Scientist: A proline stands out at this site, set in a short helical stretch just before the hydrophobic tail of the target, an FCP1 homology domain-containing protein from the Microgenomates group. The binder is an antibody Fv.

The target sequence is MFFMLQNTHIYNVNVYKETLEVLEKLKDKYRLGIYSEGTKKFQNHKFKSLGLNKYFDKDLIFIVDAKDTKEVLEKIPKDAIIVDDKETICEFLTKNEIRAIWLNRKDNRKSDKCETIYSLFELPVIL

The starting design is VH: QVQLVQSGAEVKKPGSSVKVSCKASGYNFSLNATHWVRQAPGQGLEWIGYILPGFGLLEYNQKFKDKATITADESTNTAYMELSSLRSEDTAVYYCARIGHRSSYWGQGTLVTVSS VL: DIQMTQSPSTLSASVGDRVTITCSASSSVVYVHWYQQKPGKAPKLLIYTTSKLASGVPARFSGSGSGTEFTLTISSLQPDDFATYYCHQRDGTLTTFGQGTKVEVK

Here is the predicted structure of the unmutated complex.
Amino acid sequence: MFFMLQNTHIYNVNVYKETLEVLEKLKDKYRLGIYSEGTKKFQNHKFKSLGLNKYFDKDLIFIVDAKDTKEVLEKIPKDAIIVDDKETICEFLTKNEIRAIWLNRKDNRKSDKCETIYSLFELPVIL
Amino acid sequence: QVQLVQSGAEVKKPGSSVKVSCKASGYNFSLNATHWVRQAPGQGLEWIGYILPGFGLLEYNQKFKDKATITADESTNTAYMELSSLRSEDTAVYYCARIGHRSSYWGQGTLVTVSS
Amino acid sequence: DIQMTQSPSTLSASVGDRVTITCSASSSVVYVHWYQQKPGKAPKLLIYTTSKLASGVPARFSGSGSGTEFTLTISSLQPDDFATYYCHQRDGTLTTFGQGTKVEVK
């Protein structure tokens, strides 16, 4: 979900501003959380350094070794909506009855196995 | 108690306009899209467009882009759809709806009849 | 734009019949939703995300399909089921309904 937010290659000002604007609008309708791979210490440092930790509910932070396991699925609320930039993760979640939306920033390809968007600005419309 | 309540039936002459209202209650109107859908007599459902007031978003089906104007008043939780240059083929029931992922809520429909 | 085509357009059936309605999409879609509409009433959601029953919908209704082909099945038609049925999909911001299938008394 927040892979682009933690990657130093995406310090494009427009991408960061898009993320902040969408999070600011969605926080009034949703409890915002994190679903990510990695260690909690490393990921928490990245979020703090980008000023993003203030948007996320601490009880909805799921930073795990692997996102596509059945053990992890038991931890995610069934009514959660997940946005992730990895198609295979979104397809796995969708197959397991968790709404998942693939954010494809690389090209204009659409998945036939999970919902696809190309910009976070599409989220308010489809949610 | 999600509710959408529409204005009453209208009879109009060709060339005139009509404005249908849709008052929402029981949910956050500003943070949810209001869709407009029409149904001509004996015909299927046609999507017209939506408005999402709190995000400033508005989109139309290309077919209706020059026919319909969708607006909203957040202070009264009311969406509006205005139809211009009415013709007899615009005779239909017009619905407003909140179409969600797992649920939908529809207004009761507004019959607009265009006749000479 | 994705076009949704339903078959048949009209279906005559008797109480107790198994009824099958198909919906074909012009290109692959992730989900199809099904609506029931009775004369003079707004549409009512029956099935969301292809196969999930909406609240209060009887178990005789079921949905299945993937890719471009989807079906709605009524296992044993009841008097309350004579209505028009629409498939529906959303592709991002665009919303498309099928043309409808009327299920009427034989």

Colleague: That is target Pro124, with numbering sequential along each chain rather than by an antibody scheme. All structures and binding effects here are computed, not measured. At the start, the heavy-chain loops lie against target Lys25, Lys29, Pro124 and Val125, while the light-chain loops reach the target loop from Lys110 to Glu115. Each mutant is built on, and compared with, the incumbent, the best design so far.

Scientist: Any binding benefit from heavy-chain L57Y with light-chain S28D, D91W and T93L?

Colleague: None. It's a large predicted liability, and the model cannot place the mutant reliably. Heavy-chain Leu57 and light-chain Ser28 only graze the target, but light-chain Asp91 forms a salt bridge with target Lys110, and light-chain Thr93 rests on target Val125. Tryptophan cannot keep that charge pair, though any of the four substitutions could be responsible.

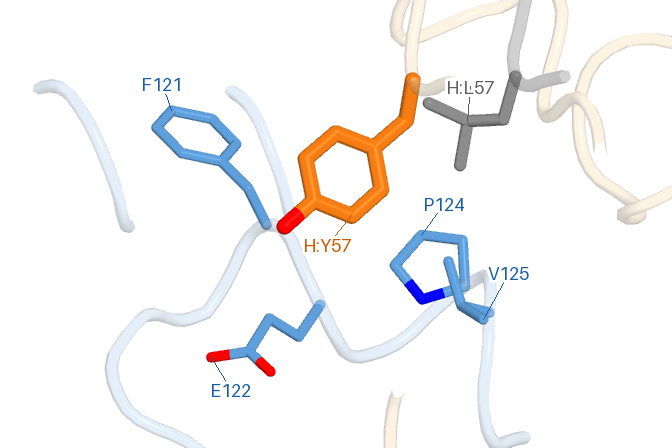
Heavy-chain L57Y near target Phe121, Glu122, Pro124 and Val125, with the old side chain gray, the new one orange and target residues blue. Throughout, dashed lines are the polar contacts of just the one model drawn; a bond that most other predictions lack is treated as absent in the text.

Scientist: Up, down or flat: how do heavy-chain L52I and R102K with light-chain S28A and V30L affect binding?

Colleague: Far down in the prediction, again without a trustworthy pose. In the incumbent, heavy-chain Leu52 lies on target Pro124 and light-chain Val30 on target Lys113 and Cys114, while the other two positions hardly make contact. Reshaping either packed side chain could spoil the fit, but this mutant cannot separate them.

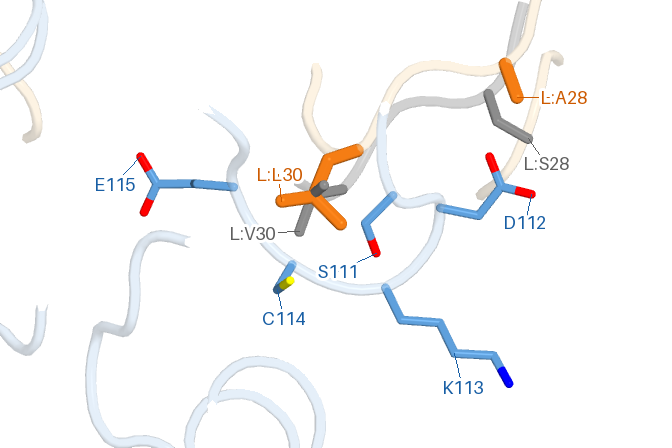
Light-chain V30L and S28A beside target Ser111 through Glu115.

Scientist: Is heavy-chain Y50M worse at binding than the incumbent?

Colleague: Yes, it is predicted to be worse. Tyr50, in CDR-H2, presses against target Val125. Methionine is hydrophobic too, but its flexible chain may support the valine less well. The mutant's pose is too uncertain to confirm that.

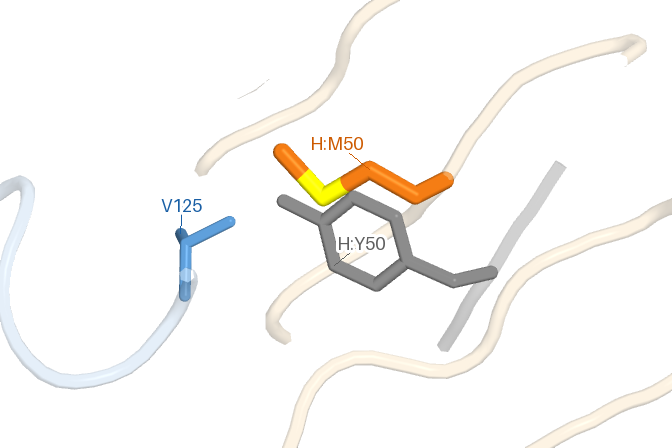
Heavy-chain Y50M next to target Val125.

Scientist: What's your verdict on light-chain V30L alone: a help, a hindrance or neither?

Colleague: A major hindrance in the model, with no dependable pose. Val30, in CDR-L1, nestles against target Lys113 and Cys114. Leucine reaches farther and branches later, so I infer a snug spot that suits compact valine. This substitution could by itself account for the earlier loss in the mutant containing it.

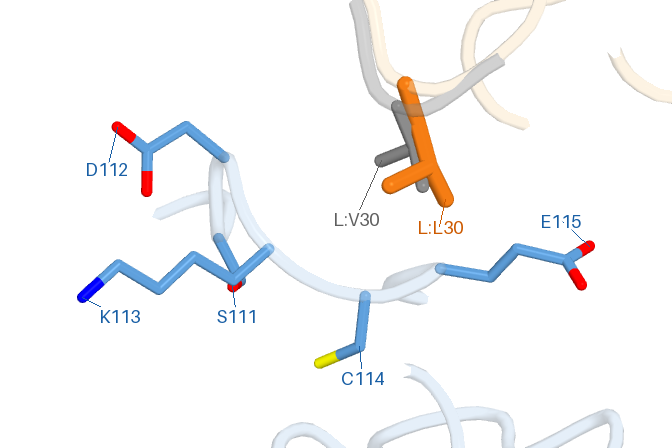
Light-chain V30L against the target loop containing Lys113 and Cys114.

Scientist: What does heavy-chain G100Q do to binding?

Colleague: Nothing notable; predicted binding holds steady. Gly100, in CDR-H3, has no lasting contact, and glutamine just brushes target Lys29. There seems to be room for a side chain, but the starting design remains the incumbent.

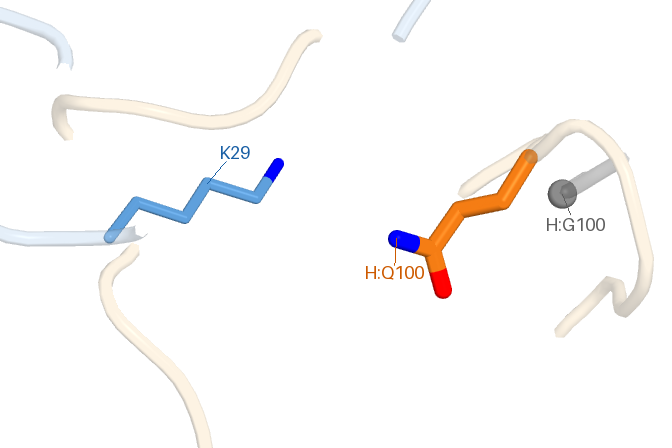
Heavy-chain G100Q near target Lys29.

Scientist: Give me a call on heavy-chain N32R and Y50L with light-chain Y31F and D91L: keep, cut or indifferent?

Colleague: Indifferent; predicted binding is about flat, so none carries forward. Heavy-chain position 32 trades a hydrogen bond with target Lys29 for one with the backbone of target Leu127. Heavy-chain Leu50 still meets target Val125, and light-chain Phe31 still meets target Glu115. Light-chain Leu91 leans on target Lys110 in place of the salt bridge.

Elsewhere, heavy-chain Ala33 and Phe55 gain hydrophobic contacts, while light-chain Lys52 loses its salt bridge to target Glu97. Gains and losses may cancel.

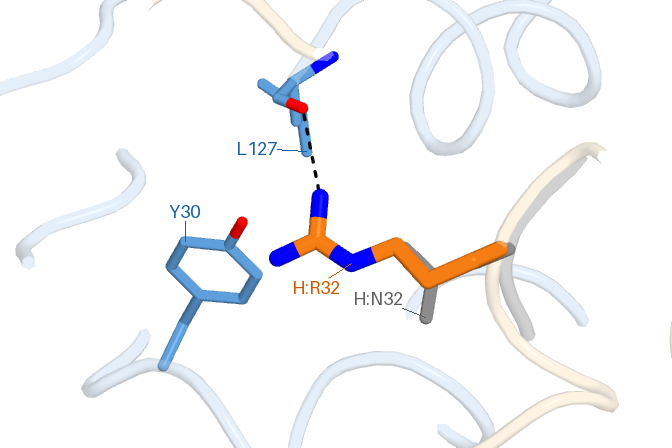
Heavy-chain N32R near target Tyr30 and Leu127, with the old binder laid onto the new pose.

Scientist: Any benefit from heavy-chain N32D, L52P, L58K and G100Q together?

Colleague: Yes, a predicted benefit, and this becomes the incumbent. On the heavy-chain side, Asp32 turns the hydrogen bond with target Lys29 into a salt bridge. Pro52 keeps the contact with target Pro124, Gln100 hydrogen-bonds to the backbone of target Leu127, and position 58 stays out of contact.

Heavy-chain Ala33 also gains a backbone hydrogen bond with target Pro124 and packing on Val125, and heavy-chain Phe55 reaches target Phe121. The loops appear to seat more closely, though no single substitution can take the credit.

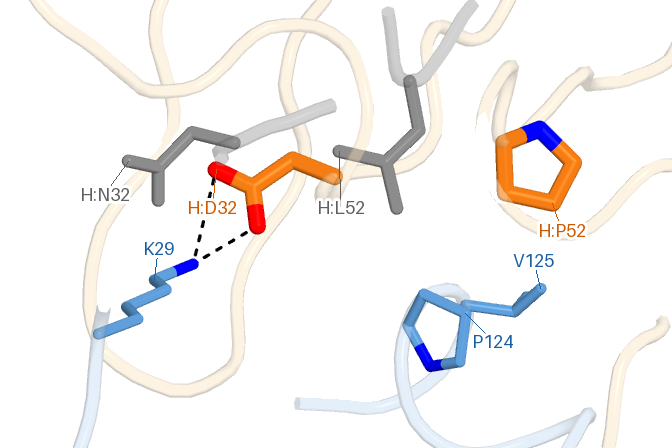
Heavy-chain L52P and N32D with target Lys29, Pro124 and Val125.

Scientist: Is binding up, down or flat with light-chain V32L?

Colleague: Flat, as modelled. Neither valine nor leucine at this CDR-L1 position makes steady contact with the target, which probably explains why the extra bulk matters little. The incumbent keeps valine.

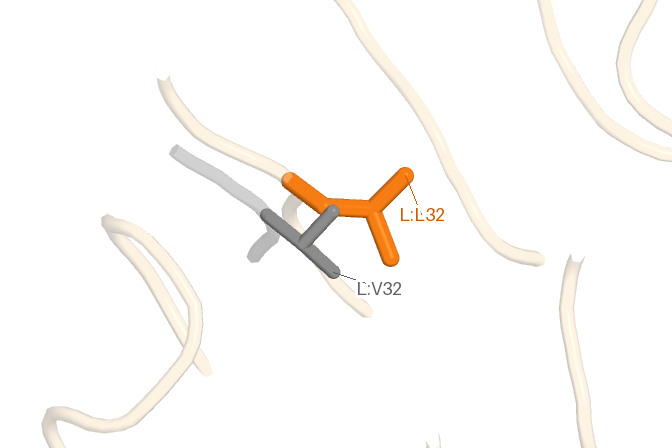
Light-chain V32L, with no target residue close enough to draw.

Scientist: Does light-chain S28Q bind worse than the incumbent?

Colleague: No, it is predicted to be equivalent. Ser28 now lies against target Asp112. Glutamine keeps that contact and adds a backbone hydrogen bond to target Lys110, but the added bond brings no evident gain. Serine stays.

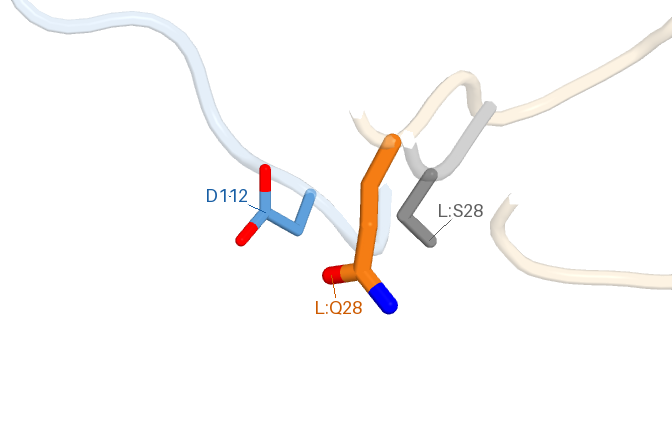
Light-chain S28Q beside target Asp112.

Scientist: Is heavy-chain D32N a help, a hindrance or neither?

Colleague: A hindrance to predicted binding. Aspartate in CDR-H1 pairs with target Lys29, whereas neutral asparagine only skims Lys29 and Pro124. Heavy-chain Gln100 also loses its hydrogen bond to target Leu127. The two side chains are nearly the same size, so this isolated reversal suggests that the negative charge matters. Asp32 is retained.

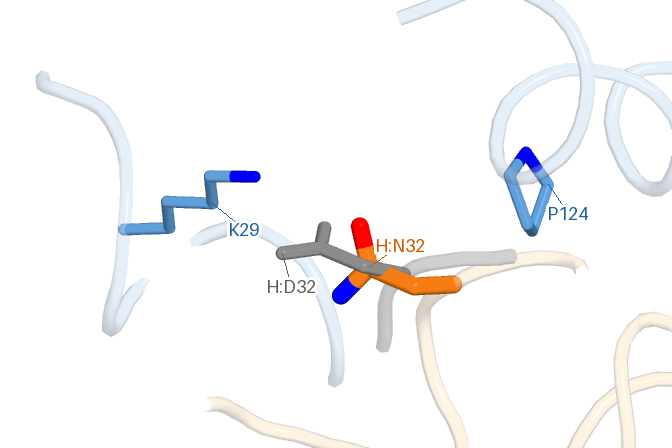
Heavy-chain D32N near target Lys29 and Pro124.

Scientist: What happens to binding with heavy-chain Y50H, G54L and L57F plus light-chain R90K?

Colleague: It weakens sharply in the prediction, and no reliable pose emerges. In the incumbent, heavy-chain Tyr50 covers target Val125, the heavy-chain Gly54 backbone hydrogen-bonds to target Lys25, and heavy-chain Leu57 lies on target Phe121 and Glu122. Light-chain Arg90 sits near the like charge of target Arg99, and lysine would still be positive. Altering so much of CDR-H2 may disturb its fit, but the cause is unresolved.

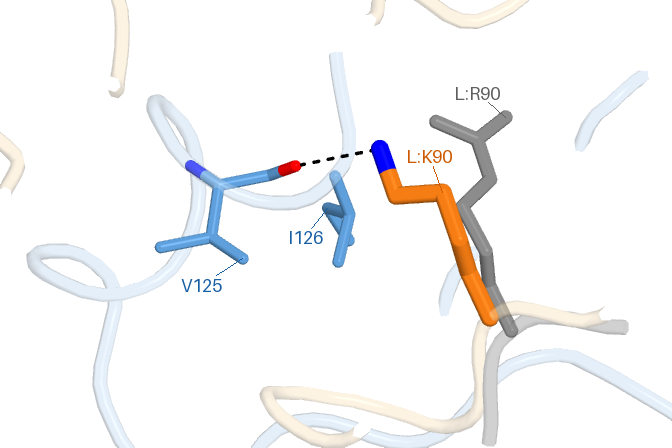
Light-chain R90K near target Val125 and Ile126.

Scientist: Keep, cut or indifferent on heavy-chain I99T?

Colleague: Cut; computed binding worsens. Ile99, in CDR-H3, lightly touches target Val125 and Leu127, while smaller, polar threonine grazes only Val125. Neighbouring heavy-chain Gln100 loses its hydrogen bond to target Leu127. Such faint direct contacts explain little, so isoleucine may be helping to position the loop.

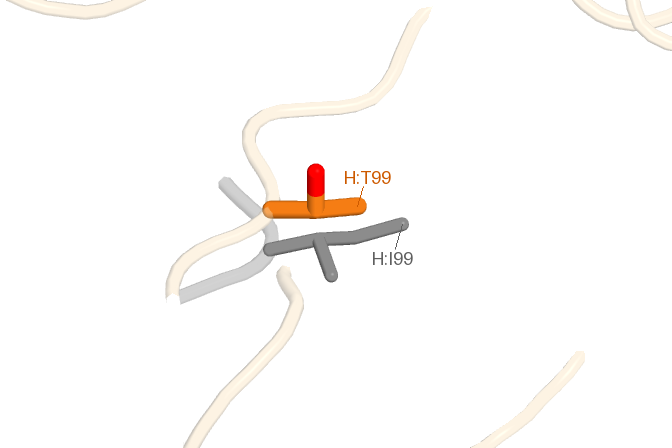
Heavy-chain I99T, with no target residue near enough to show.

Scientist: Is there any binding benefit from light-chain V29I?

Colleague: No predicted benefit, no harm. Valine and isoleucine are both beta-branched, and each only brushes target Asp112. The extra carbon apparently finds nothing useful to touch, and the incumbent stands.

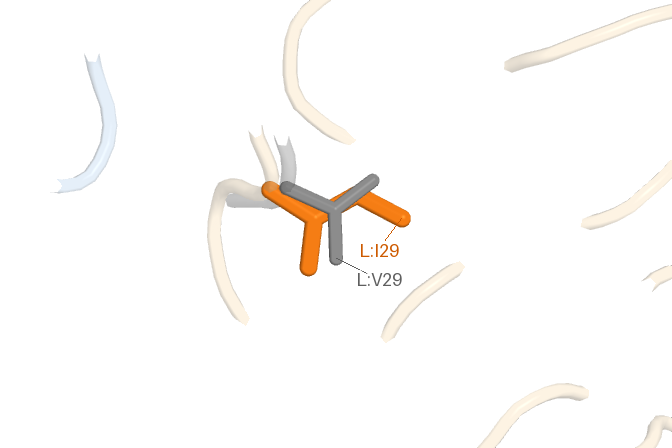
Light-chain V29I, with no target residue within drawing range.

Scientist: Up, down or flat for light-chain V30R?

Colleague: Steeply down in the model, which finds no convincing pose. Val30 fits against target Asp112, Lys113 and Cys114. Arginine might pair with the aspartate, but it is long and brings positive charge near the lysine. Since neutral leucine also fares badly here, size or shape is the likelier shared problem.

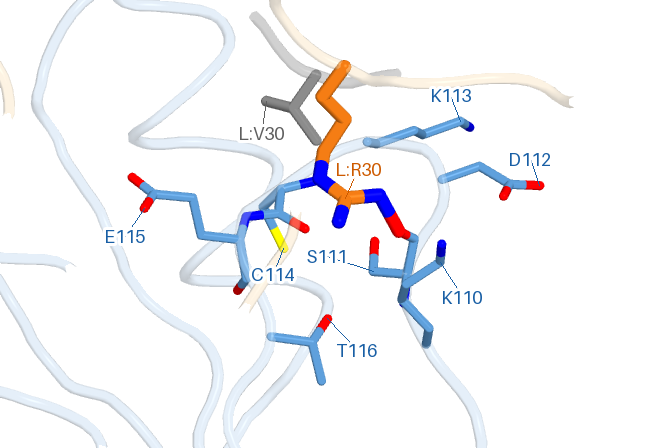
Light-chain V30R beside the target loop from Lys110 to Thr116.

Scientist: Is light-chain G92T worse at binding than the incumbent?

Colleague: No, it is predicted to be far better, and it becomes the incumbent. Gly92, in CDR-L3, makes only glancing contact with target Thr116 and Ile126. Threonine packs against target Lys110, whose long side chain offers a nonpolar surface below its charge. Light-chain Arg90 gains a hydrogen bond to the backbone of target Ile126, although heavy-chain Gln100 loses its bond to target Leu127. Threonine plausibly both fills a gap and steadies the loop.

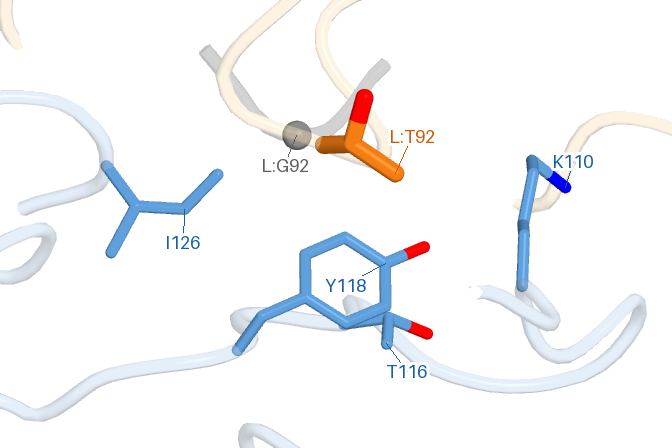
Light-chain G92T among target Lys110, Thr116, Tyr118 and Ile126.

Scientist: Your verdict on heavy-chain P52L, K58L and Q100E with light-chain T92G: help, hindrance or neither?

Colleague: A large predicted hindrance. Heavy-chain Leu52 meets target Pro124 and Val125 as proline does, and heavy-chain position 58 remains out of contact. Heavy-chain Glu100 forms a salt bridge with target Lys29, which glutamine only grazes. But light-chain Gly92 gives up the packing on target Lys110, and light-chain Ser28 loses its backbone hydrogen bond to that lysine. Given the effect of G92T alone, its reversal is the leading suspect, though the others may contribute.

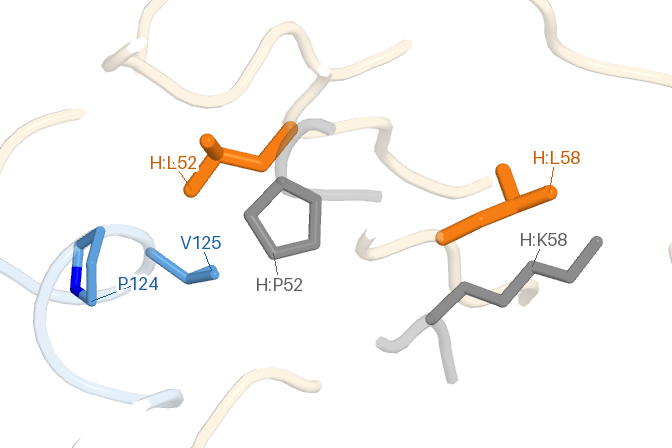
Heavy-chain P52L and K58L, shown with target Pro124 and Val125.

Scientist: What do heavy-chain D32N, P52I and Q100E with light-chain T92G do to binding?

Colleague: They greatly weaken predicted binding. Heavy-chain Asn32 holds target Lys29 by a hydrogen bond instead of a salt bridge, and heavy-chain Glu100 finds no steady partner. Heavy-chain Ile52 keeps target Val125 but loses Pro124. Light-chain Gly92 again leaves target Lys110, and heavy-chain His101 loses its backbone hydrogen bond with target Leu127. D32N and T92G each remove a residue favored in a single-substitution comparison, so both probably contribute.

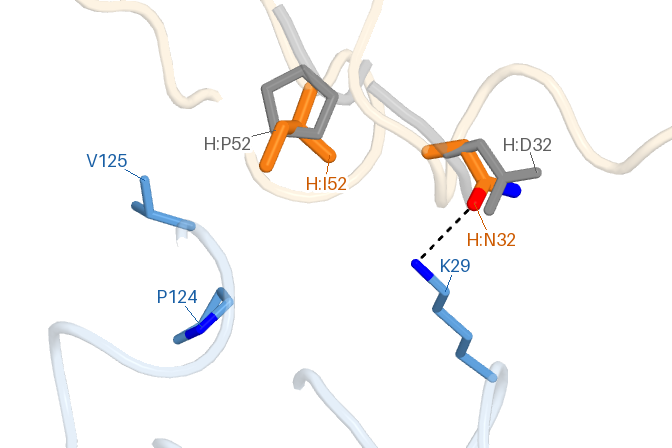
Heavy-chain P52I and D32N near target Lys29, Pro124 and Val125, with the old binder laid onto the new pose.

Scientist: Which design comes out best overall?

Colleague: The one carrying heavy-chain N32D, L52P, L58K and G100Q with light-chain G92T. It is predicted to bind far better than the start, with moderate confidence in the modelled interface.

Its sequence is VH: QVQLVQSGAEVKKPGSSVKVSCKASGYNFSLDATHWVRQAPGQGLEWIGYIPPGFGLKEYNQKFKDKATITADESTNTAYMELSSLRSEDTAVYYCARIQHRSSYWGQGTLVTVSS VL: DIQMTQSPSTLSASVGDRVTITCSASSSVVYVHWYQQKPGKAPKLLIYTTSKLASGVPARFSGSGSGTEFTLTISSLQPDDFATYYCHQRDTTLTTFGQGTKVEVK

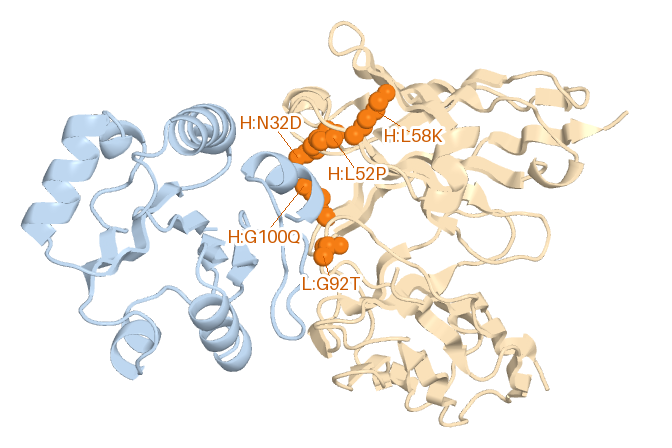
The whole final complex, with the target pale blue, the binder pale orange and side chains that differ from the start as orange spheres.

Scientist: So what does this target want from a binder?

Colleague: The predictions favor a hydrophobic cover over target Phe121, Pro124 and Val125, supplied by heavy-chain Ala33, Tyr50, Pro52, Phe55 and Leu57. Along the target's tail, they place light-chain Arg90 and heavy-chain His101 in hydrogen bonds with the backbone, despite Arg90's like-charged neighbour, target Arg99.

The clearest preferences are an acidic side chain at heavy-chain 32 for target Lys29, threonine over glycine at light-chain 92 against target Lys110, and compact valine at light-chain 30 against target Lys113 and Cys114. Light-chain Asp91 also pairs with target Lys110, though leucine is tolerated there in one combination.

The predictions argue against longer side chains at light-chain 30, neutralizing heavy-chain Asp32, threonine in place of heavy-chain Ile99, and methionine at heavy-chain 50, where leucine is likewise tolerated in combination. The modest changes tried at light-chain 28, 29 and 32 offer little either way.